Designing a minibinder against beta-lactamase

Beta-lactamase is a bacterial enzyme that breaks down beta-lactam antibiotics. The site considered here combined exposed loops with parts of several helices and a strand, and the binder was a helical protein of 83 residues.

Target sequence: MKPFMHSFIFSFILIIFTTTTLFANELNQKIEEIFSKADTNATFVLYDMQKQKLIIHNQARAQKRYTPASTFKIANSLIGLETKAVKNIDEQIPYLGPENPFIASWKEDMGLRKAIAISNVPIYQELARRIGLKRMKHYLKIFEYGNADTGAIIDRFWLDGPIEISALEQVEFLKKLVKEELPISKEAQRDVKQILLFESADDYKLYAKTGWQNAPDSGIGWFVGWIENAEGSYIFALNIDMKGANDAPKRISLTKDCLFALGLLKDL

Starting binder: MTLEEYLEELEERLMEIAKERGFEEHEAYNAIENFFMSYVFPEVEEVIKKGEFTDENLEKLMKKFKEQFKKVLKENRQYIKAI

Modelled complex:
């Protein structure tokens, strides 16, 4: 049988041619049913800012730390803006990556707004080099960002370690960002929230970042962020086991399924 | 050769190349998918628009894509393993 990668070939061809205790148990049951069908091991953490309540699928995994991969662009952007390594979210950063990039759209000078939207690793490596290891270590410690361990290599530590963070720690970090309570300027925090806008509809805004740690094995997929609606803000972090690229869409779809089951999204 | 047959053959050749260069199967799939999106689909689309979808041109493109993929694998090992 052909590998699953024929799905993207097929797509190309086609287009060119649910009293308080009872409520909490019911919500957990819907979430558990979603993951029972997901064909992957996962954790999902959601924090309701209004009610100050935490919902967790797979609490043991929610505490386990993994490499943040591209979800680290959130922290990297905050530190870059705070330290003035970049003046604002649109200041052009030179592309200093490979001549033949893995993702062709990366090969362009760009600001953080565009770079985070396409997960441009070479641009964020240059941002990290401008920040430097001393300042990077300082801010990750005061953010209490996972283990806050950069090791000695400024432009790789979020891709292959030693930095690690759990889903619970992602939610705590993002909660502080949403409240503008990180110990940096409020302007840097507002700017990063702005560039994290992932999806917008009439009744909600979804702010998020994906990640994929793809070595030494097929690794871990991340989707972390928050949703804002008329009732308030809801912080989430999901990670899943990745068997390959076919699992990458599940990072987003499983999160959205959970948000829908909790009544936080309508009209999907 | 149909477009579908061409793209499937190309995928098989790229998988062989990635495995020869020490990438695990899941890493290879990630690399190939992004290579198709970044390099193959845009160029094949242009060939079709120009009415140049001929066996001769496809053979030249097959050689070009294989060499291009080798450069991408060499230059992007760190990115293929994590993003």
């Amino acid at each position: 049988m052909k590998p699953f990668m024929h799905s993207f070939i097929f797509s190309f061809i086609l287009i060119i041619f649910t009293t308080t205790t009872l409520f909490a148990n019911e919500l957990n049951q819907k979430i558990e049913e979603i993951f029972s069908k997901a064909d992957t091991n996962a954790t999902f953490v959601l924090y309701d800012m209004q009610k100050q309540k935490l919902i967790i699928h797979n609490q043991a995994r929610a505490q386990k730390r993994y490499t943040p991969a591209s979800t680290f662009k959130i922290a990297n952007s905050l530190i870059g803006l705070e330290t003035k390594a970049v003046k604002n979210i649109d200041e052009q950063i030179p592309y200093l990556g490979p001549e033949n990039p893995f993702i062709a759209s990366w090969k362009e000078d760009m600001g953080l707004r565009k770079a985070i939207a396409i997960s441009n690793v070479p641009i964020y490596q240059e941002l990290a080099r401008r920040i430097g290891l001393k300042r990077m270590k300082h801010y990750l410690k005061i953010f209490e960002y996972g283990n806050a361990d950069t090791g000695a290599i400024i432009d790789r530590f979020w891709l292959d370690g030693p930095i690690e963070i759990s889903a619970l720690e992602q939610v705590e970090f993002l909660k502080k960002l949403v409240k503008e309570e990180l110990p940096i300027s409020k302007e840097a925090q507002r700017d990063v929230k702005q560039i994290l806008l992932f999806e917008s509809a009439d009744d909600y805004k979804l702010y998020a970042k994906t990640g994929w740690q793809n070595a030494p094995d097929s690794g871990i997929g991340w989707f972390v962020g928050w949703i804002e609606n008329a009732e308030g803000s809801y912080i989430f972090a999901l990670n899943i086991d990745m068997k390959g690229a076919n699992d990458a869409p599940k990072r987003i779809s499983l999160t959205k399924d959970c948000l829908f089951a909790l009544g936080l999204l309508k009209d999907l | 050769m149909t477009l579908e047959e061409y793209l499937e053959e190309l995928e098989e050749r790229l998988m062989e190349i990635a495995k020869e260069r020490g990438f695990e199967e899941h890493e290879a799939y990630n690399a190939i998918e992004n290579f198709f999106m970044s390099y193959v689909f845009p160029e094949v689309e242009e060939v079709i628009k120009k009415g140049e979808f001929t066996d001769e041109n496809l053979e030249k493109l097959m050689k070009k894509f294989k060499e291009q993929f080798k450069k991408v694998l060499k230059e992007n090992r760190q990115y293929i393993k994590a993003i």

All structures and outcomes came from prediction, and none was measured. Each variant was compared with the parent sequence, the best design up to that point, and its swaps were kept only if it came out ahead. Swapped residues always belonged to the binder, and their contact partners to the target.

The first variant was Ile32→Met + Tyr39→Phe + Ile83→Leu. Ile32 had no stable contact, Tyr39 hydrogen-bonded to the Pro101 backbone, and Ile83 lay against Phe102, Trp106 and Val121 while pairing backbones with Trp212. The variant came out far behind in the prediction and could not be placed reliably. Losing the tyrosine hydroxyl or reshaping residue 83 may have mattered.

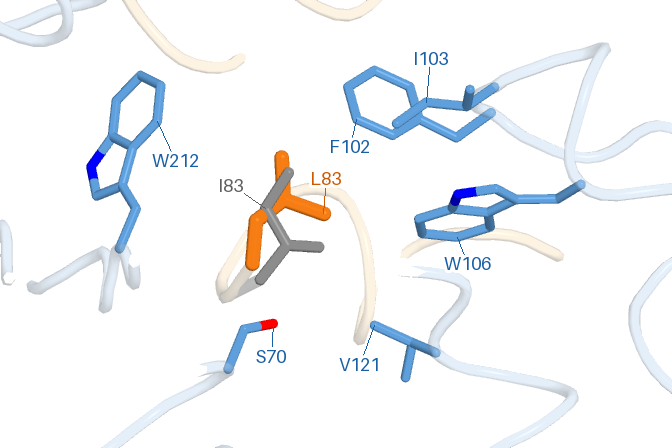
Ile83→Leu near target Phe102, Trp106, Val121 and Trp212, with the old side chain gray, the new one orange and target residues blue. These views use one predicted model apiece and draw its polar contacts as dashes; a bond that most other predictions lack is treated as absent in the text.

Gln78→Glu replaced a residue hydrogen-bonded to Gln125 and Arg156. It was predicted to be harmless but no improvement. The glutamate lost those bonds and sat near the similarly charged Asp160, perhaps offset by new contacts elsewhere with target Phe102 and Ile103.

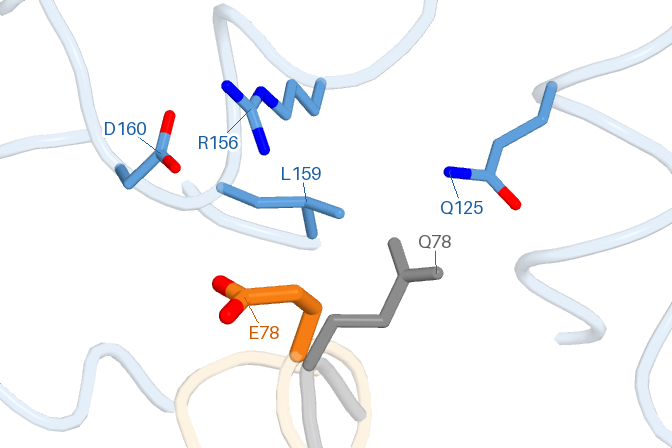
Gln78→Glu beside target Gln125, Arg156 and Asp160.

In His26→Phe + Glu45→His + Gln78→Arg, His26 had bonded to the backbones of Asn214, Asp217 and Ser218, and Gln78 to Gln125 and Arg156, while Glu45 lacked a steady partner. The prediction put this variant far behind, with no dependable binding position. Phenylalanine cannot reproduce histidine's hydrogen bonds, and arginine may have repelled target Arg156.

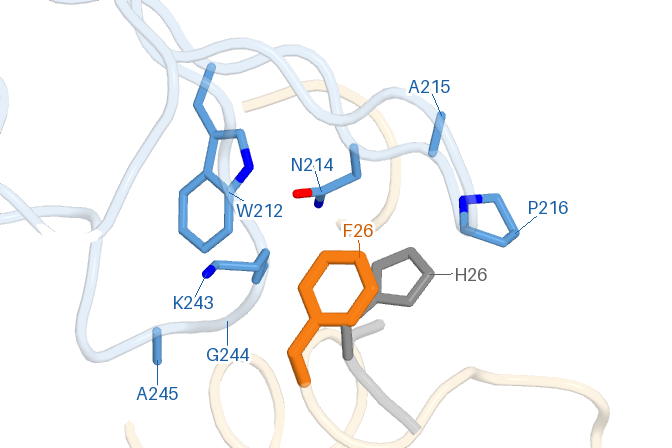
His26→Phe near target Asn214, Ala215 and Pro216.

Ile80→Thr altered a residue that touched Phe102 and bonded through its backbone to Asn214. It was predicted to be harmful. The binder's placement became uncertain, possibly because the smaller, more polar side chain covered the aromatic ring less well.

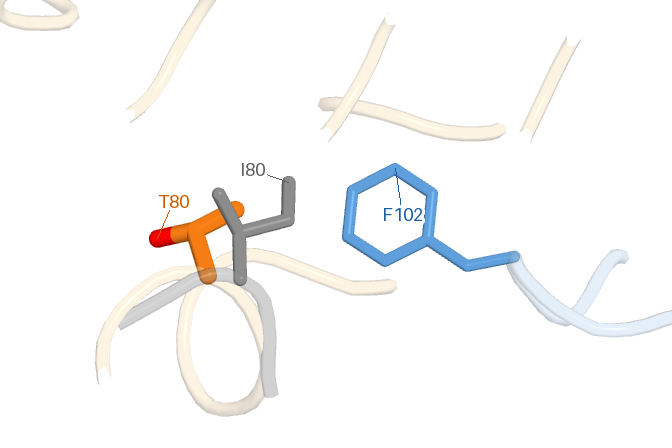
Ile80→Thr beside target Phe102.

Ile80→Ala changed the same neighbor of Phe102 and Asn214, and came out behind in the prediction. Alanine kept both contacts, but binder His26 lost its hold on target Asp217. Isoleucine's bulk may have helped seat this parent.

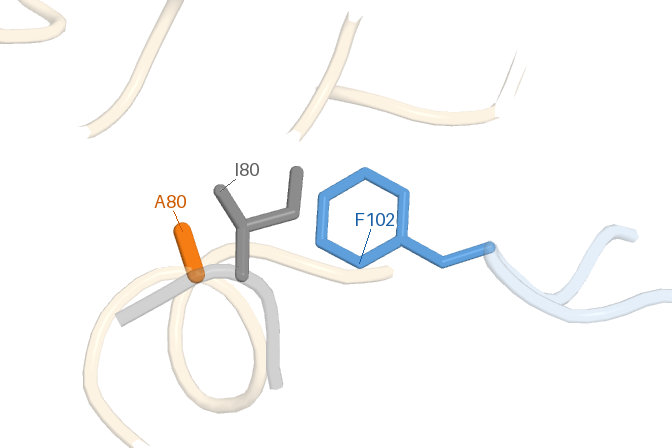
Ile80→Ala beside target Phe102.

Next came Glu33→Leu + Phe36→Trp + Glu75→His. Glu33 had grazed Ala245, Phe36 had no regular contact, and Glu75 had hydrogen-bonded to Glu99 and Asn100. The set was predicted to be very harmful and gave no trustworthy complex. Disrupting Glu75's bonds was a plausible cause, though it was not tested separately.

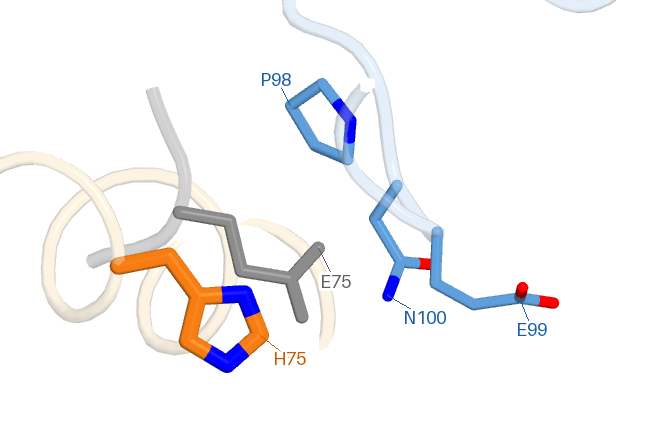
Glu75→His, laid onto the earlier design's pose, near target Pro98, Glu99 and Asn100.

Asn30→Met replaced a residue in the second helix that rested on Trp212. The swap came out ahead in the prediction and entered the parent sequence. Methionine reached Phe102 and Asn214 as well as Trp212, suggesting that a flexible, nonpolar chain suited the space between the aromatic rings better than a short amide.

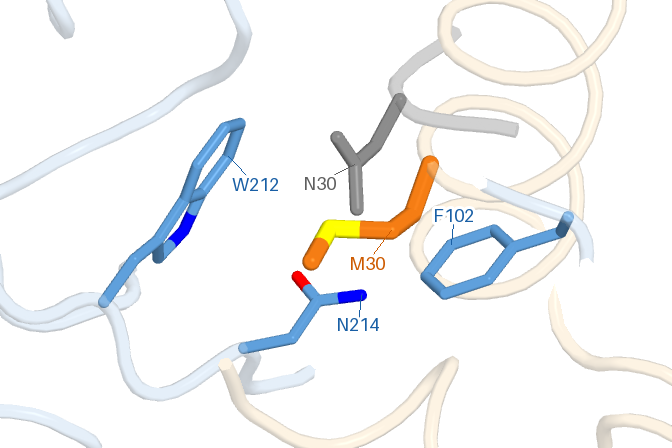
Asn30→Met among target Phe102, Trp212 and Asn214.

Lys71→Gln + Tyr79→His + Ile83→Phe followed. Lys71 had touched Asn100, and Ile83 had met Phe102, Trp106 and Trp212. Tyr79 had nestled among Pro98, Phe102, Trp106, Val121 and Pro122, bonding to Gln125. This variant fell far behind in the prediction. His79 kept the bond but lost Phe102, Gln71 only brushed Asn100, and Phe83 added packing against Trp212. Histidine may have underfilled the hydrophobic pocket, or the larger Phe83 may have shifted the binder.

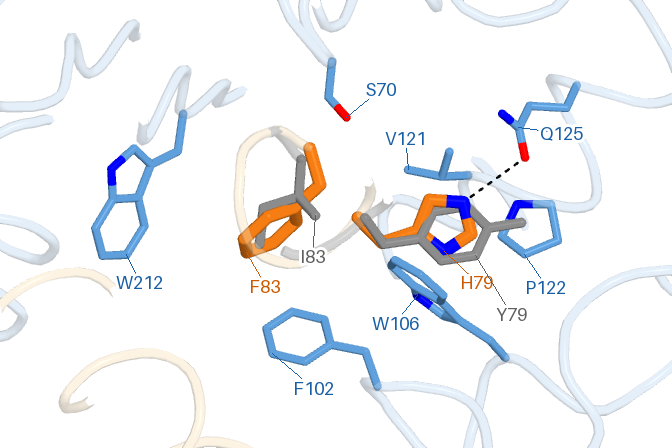
Tyr79→His + Ile83→Phe with target Phe102, Trp106, Gln125 and Trp212.

In Glu33→Met + Met37→Glu + Ile80→Thr, Glu33 had leaned on Ala245, Met37 had no lasting contact, and Ile80 had met Phe102 and Asn214. The combination was predicted to be helpful, and all three swaps were carried forward. Met33 added Trp212, Glu37 made no steady contact, and Thr80 kept only the backbone bond to Asn214. Nonpolar packing by Met33 was a likely contributor, since Thr80 alone had hurt the starting design, but no variant isolated it.

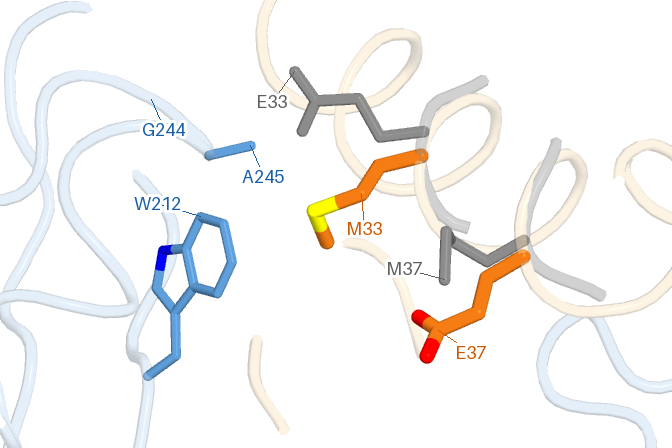
Glu33→Met + Met37→Glu with target Trp212, Gly244 and Ala245.

Asn34→Ala shortened a residue lying against Phe102 and Ile103. The prediction placed it behind the parent sequence. Alanine retained Phe102 but no longer reached Ile103, which may have been the cost in this setting.

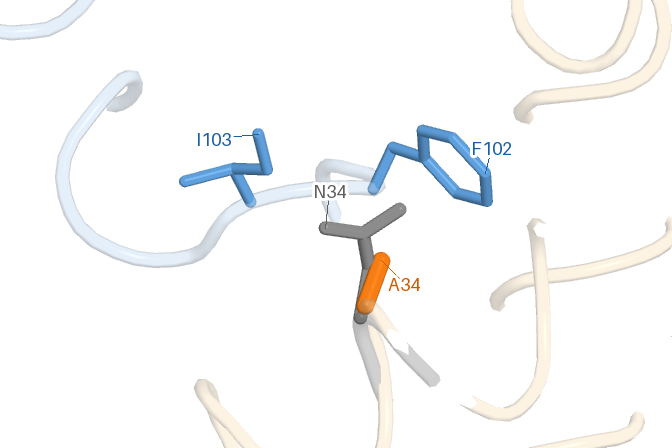
Asn34→Ala beside target Phe102 and Ile103.

Asn34→Ala + Lys49→Glu + Gln78→Glu paired that swap with changes at Lys49, which had no consistent partner, and Gln78, which bonded to Gln125 and Arg156. It was predicted to be harmful. Glu78 formed a salt bridge with Arg156 but lost Gln125, and Ala34 again missed Ile103. The charge pair apparently did not make up the difference.

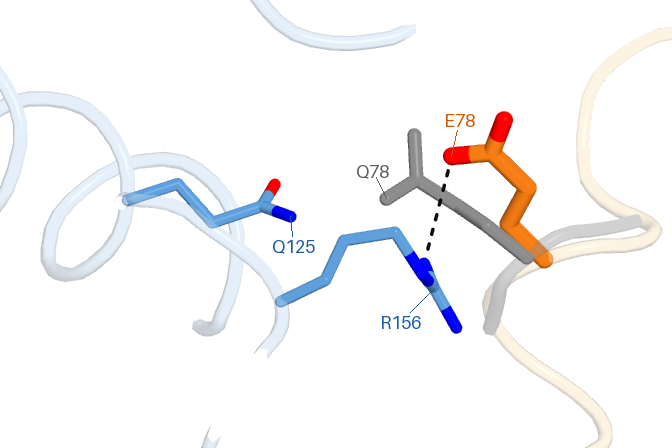
Gln78→Glu with target Gln125 and Arg156.

Met30→Phe + Asn34→Gln + Gln78→Glu changed the neighbors of Trp212 and Asn214, of Phe102 and Ile103, and of Gln125 and Arg156, respectively. The variant came out behind in the prediction. Phe30 and Gln34 kept the same partners, while Glu78 retained only a backbone bond to Arg156. The contacts did not single out a cause.

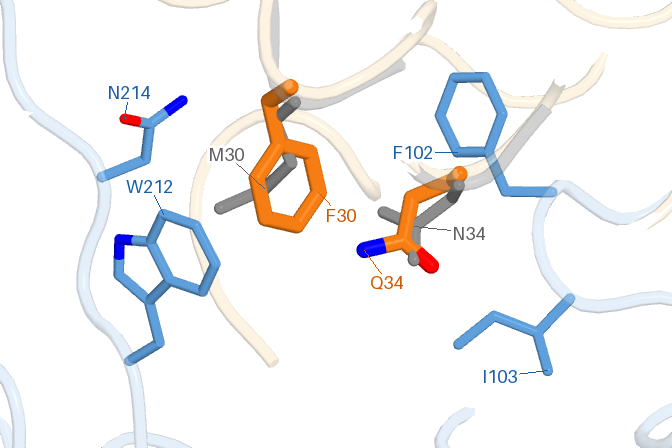
Met30→Phe + Asn34→Gln near target Phe102, Ile103, Trp212 and Asn214.

In Glu8→Asp + Asn34→Ala + Val72→Tyr, Glu8 had no stable contact, Asn34 had touched Phe102 and Ile103, and Val72 had touched Asn100 and Phe102. This variant came out ahead in the prediction and became the parent sequence. Tyr72 both packed against Phe102 and hydrogen-bonded to its backbone, while Ala34 kept only Phe102. Since Ala34 alone had been unfavorable and Asp8 found no partner, tyrosine's ring and hydroxyl were the likeliest explanation, though an unproven one.

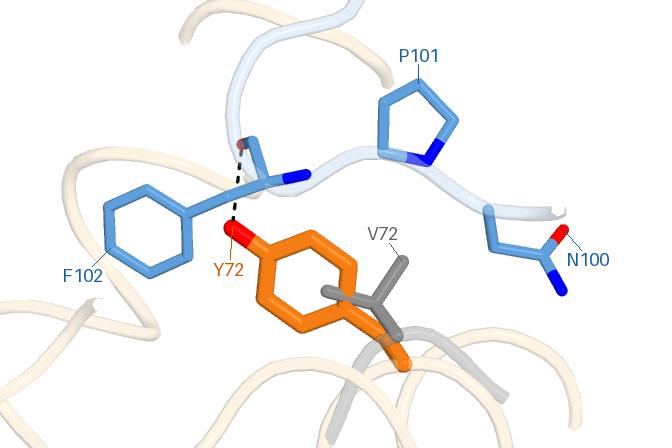
Val72→Tyr beside target Asn100, Pro101 and Phe102.

Tyr72→Ile + Asn76→Asp + Lys81→Arg altered the third helix. Tyr72 had bonded to the Phe102 backbone, Asn76 to the backbones of Asn100 and Phe102, and Lys81 had paired backbones with Asn214. The swaps were predicted to be very harmful. Ile72 made no hydrogen bond, Asp76 lost the one to Asn100, and Arg81 sat near the positive Arg156. Missing hydrogen-bond donors and charge repulsion could each have contributed.

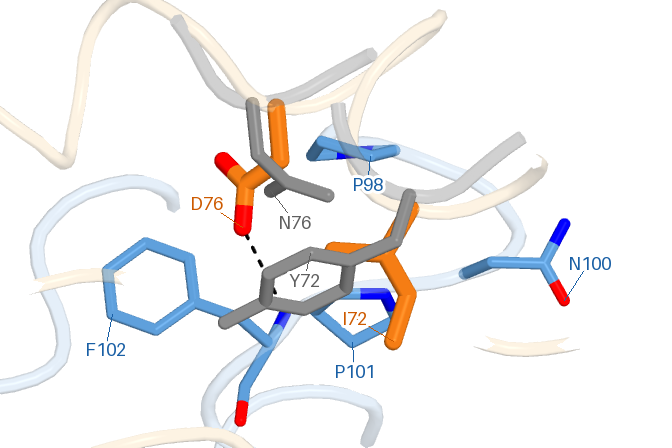
Tyr72→Ile + Asn76→Asp near target Pro98, Asn100 and Phe102.

Tyr79→Arg replaced the ring that bonded to Gln125 and lay among Pro98, Phe102, Trp106, Val121 and Pro122. It came out far behind in the prediction, with no reliable bound arrangement. This largely nonpolar pocket probably accommodated a charged side chain poorly.

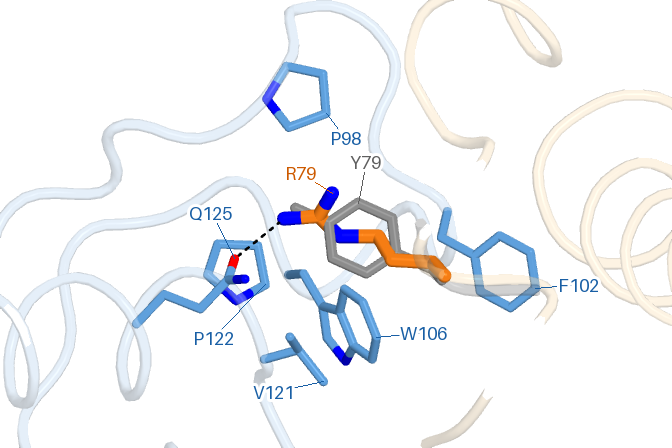
Tyr79→Arg among target Pro98, Phe102, Trp106, Val121, Pro122 and Gln125.

The best design carried Glu8→Asp + Asn30→Met + Glu33→Met + Asn34→Ala + Met37→Glu + Val72→Tyr + Ile80→Thr. It came out far ahead of the start in the prediction, with a confidently modelled interface.

Final binder: MTLEEYLDELEERLMEIAKERGFEEHEAYMAIMAFFESYVFPEVEEVIKKGEFTDENLEKLMKKFKEQFKKYLKENRQYTKAI

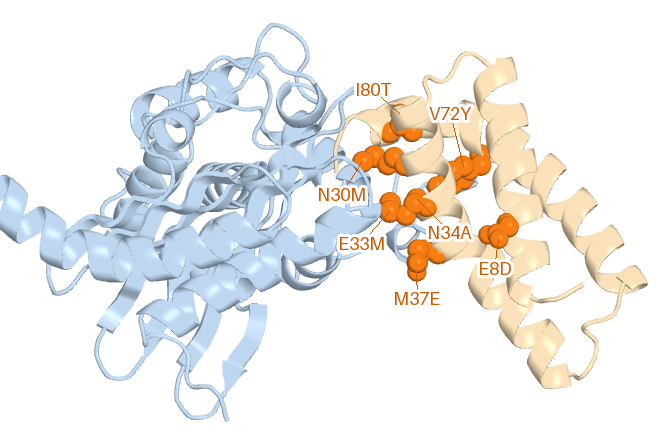
The final complex, with the target pale blue, the binder pale orange and side chains that differ from the start as orange spheres.

Overall, the predictions favored nonpolar cover for target Phe102 and Trp212, together with hydrogen bonds to the target loop around Asn100. On the binder, the clearest evidence supported methionine at 30 and tyrosine at 79. Combined swaps also pointed to methionine at 33, tyrosine at 72, and keeping the hydrogen-bonding His26, Tyr39, Glu75 and Asn76 along with the branched, nonpolar Ile83.

The predictions disfavored arginine at binder position 79 and combinations that removed bonds to the target backbone or brought positive charge toward target Arg156. Glutamate at 78 offered no gain. Smaller side chains at 34 and 80 were unfavorable alone and survived only alongside other swaps, so their presence in the best design was no reason to copy them.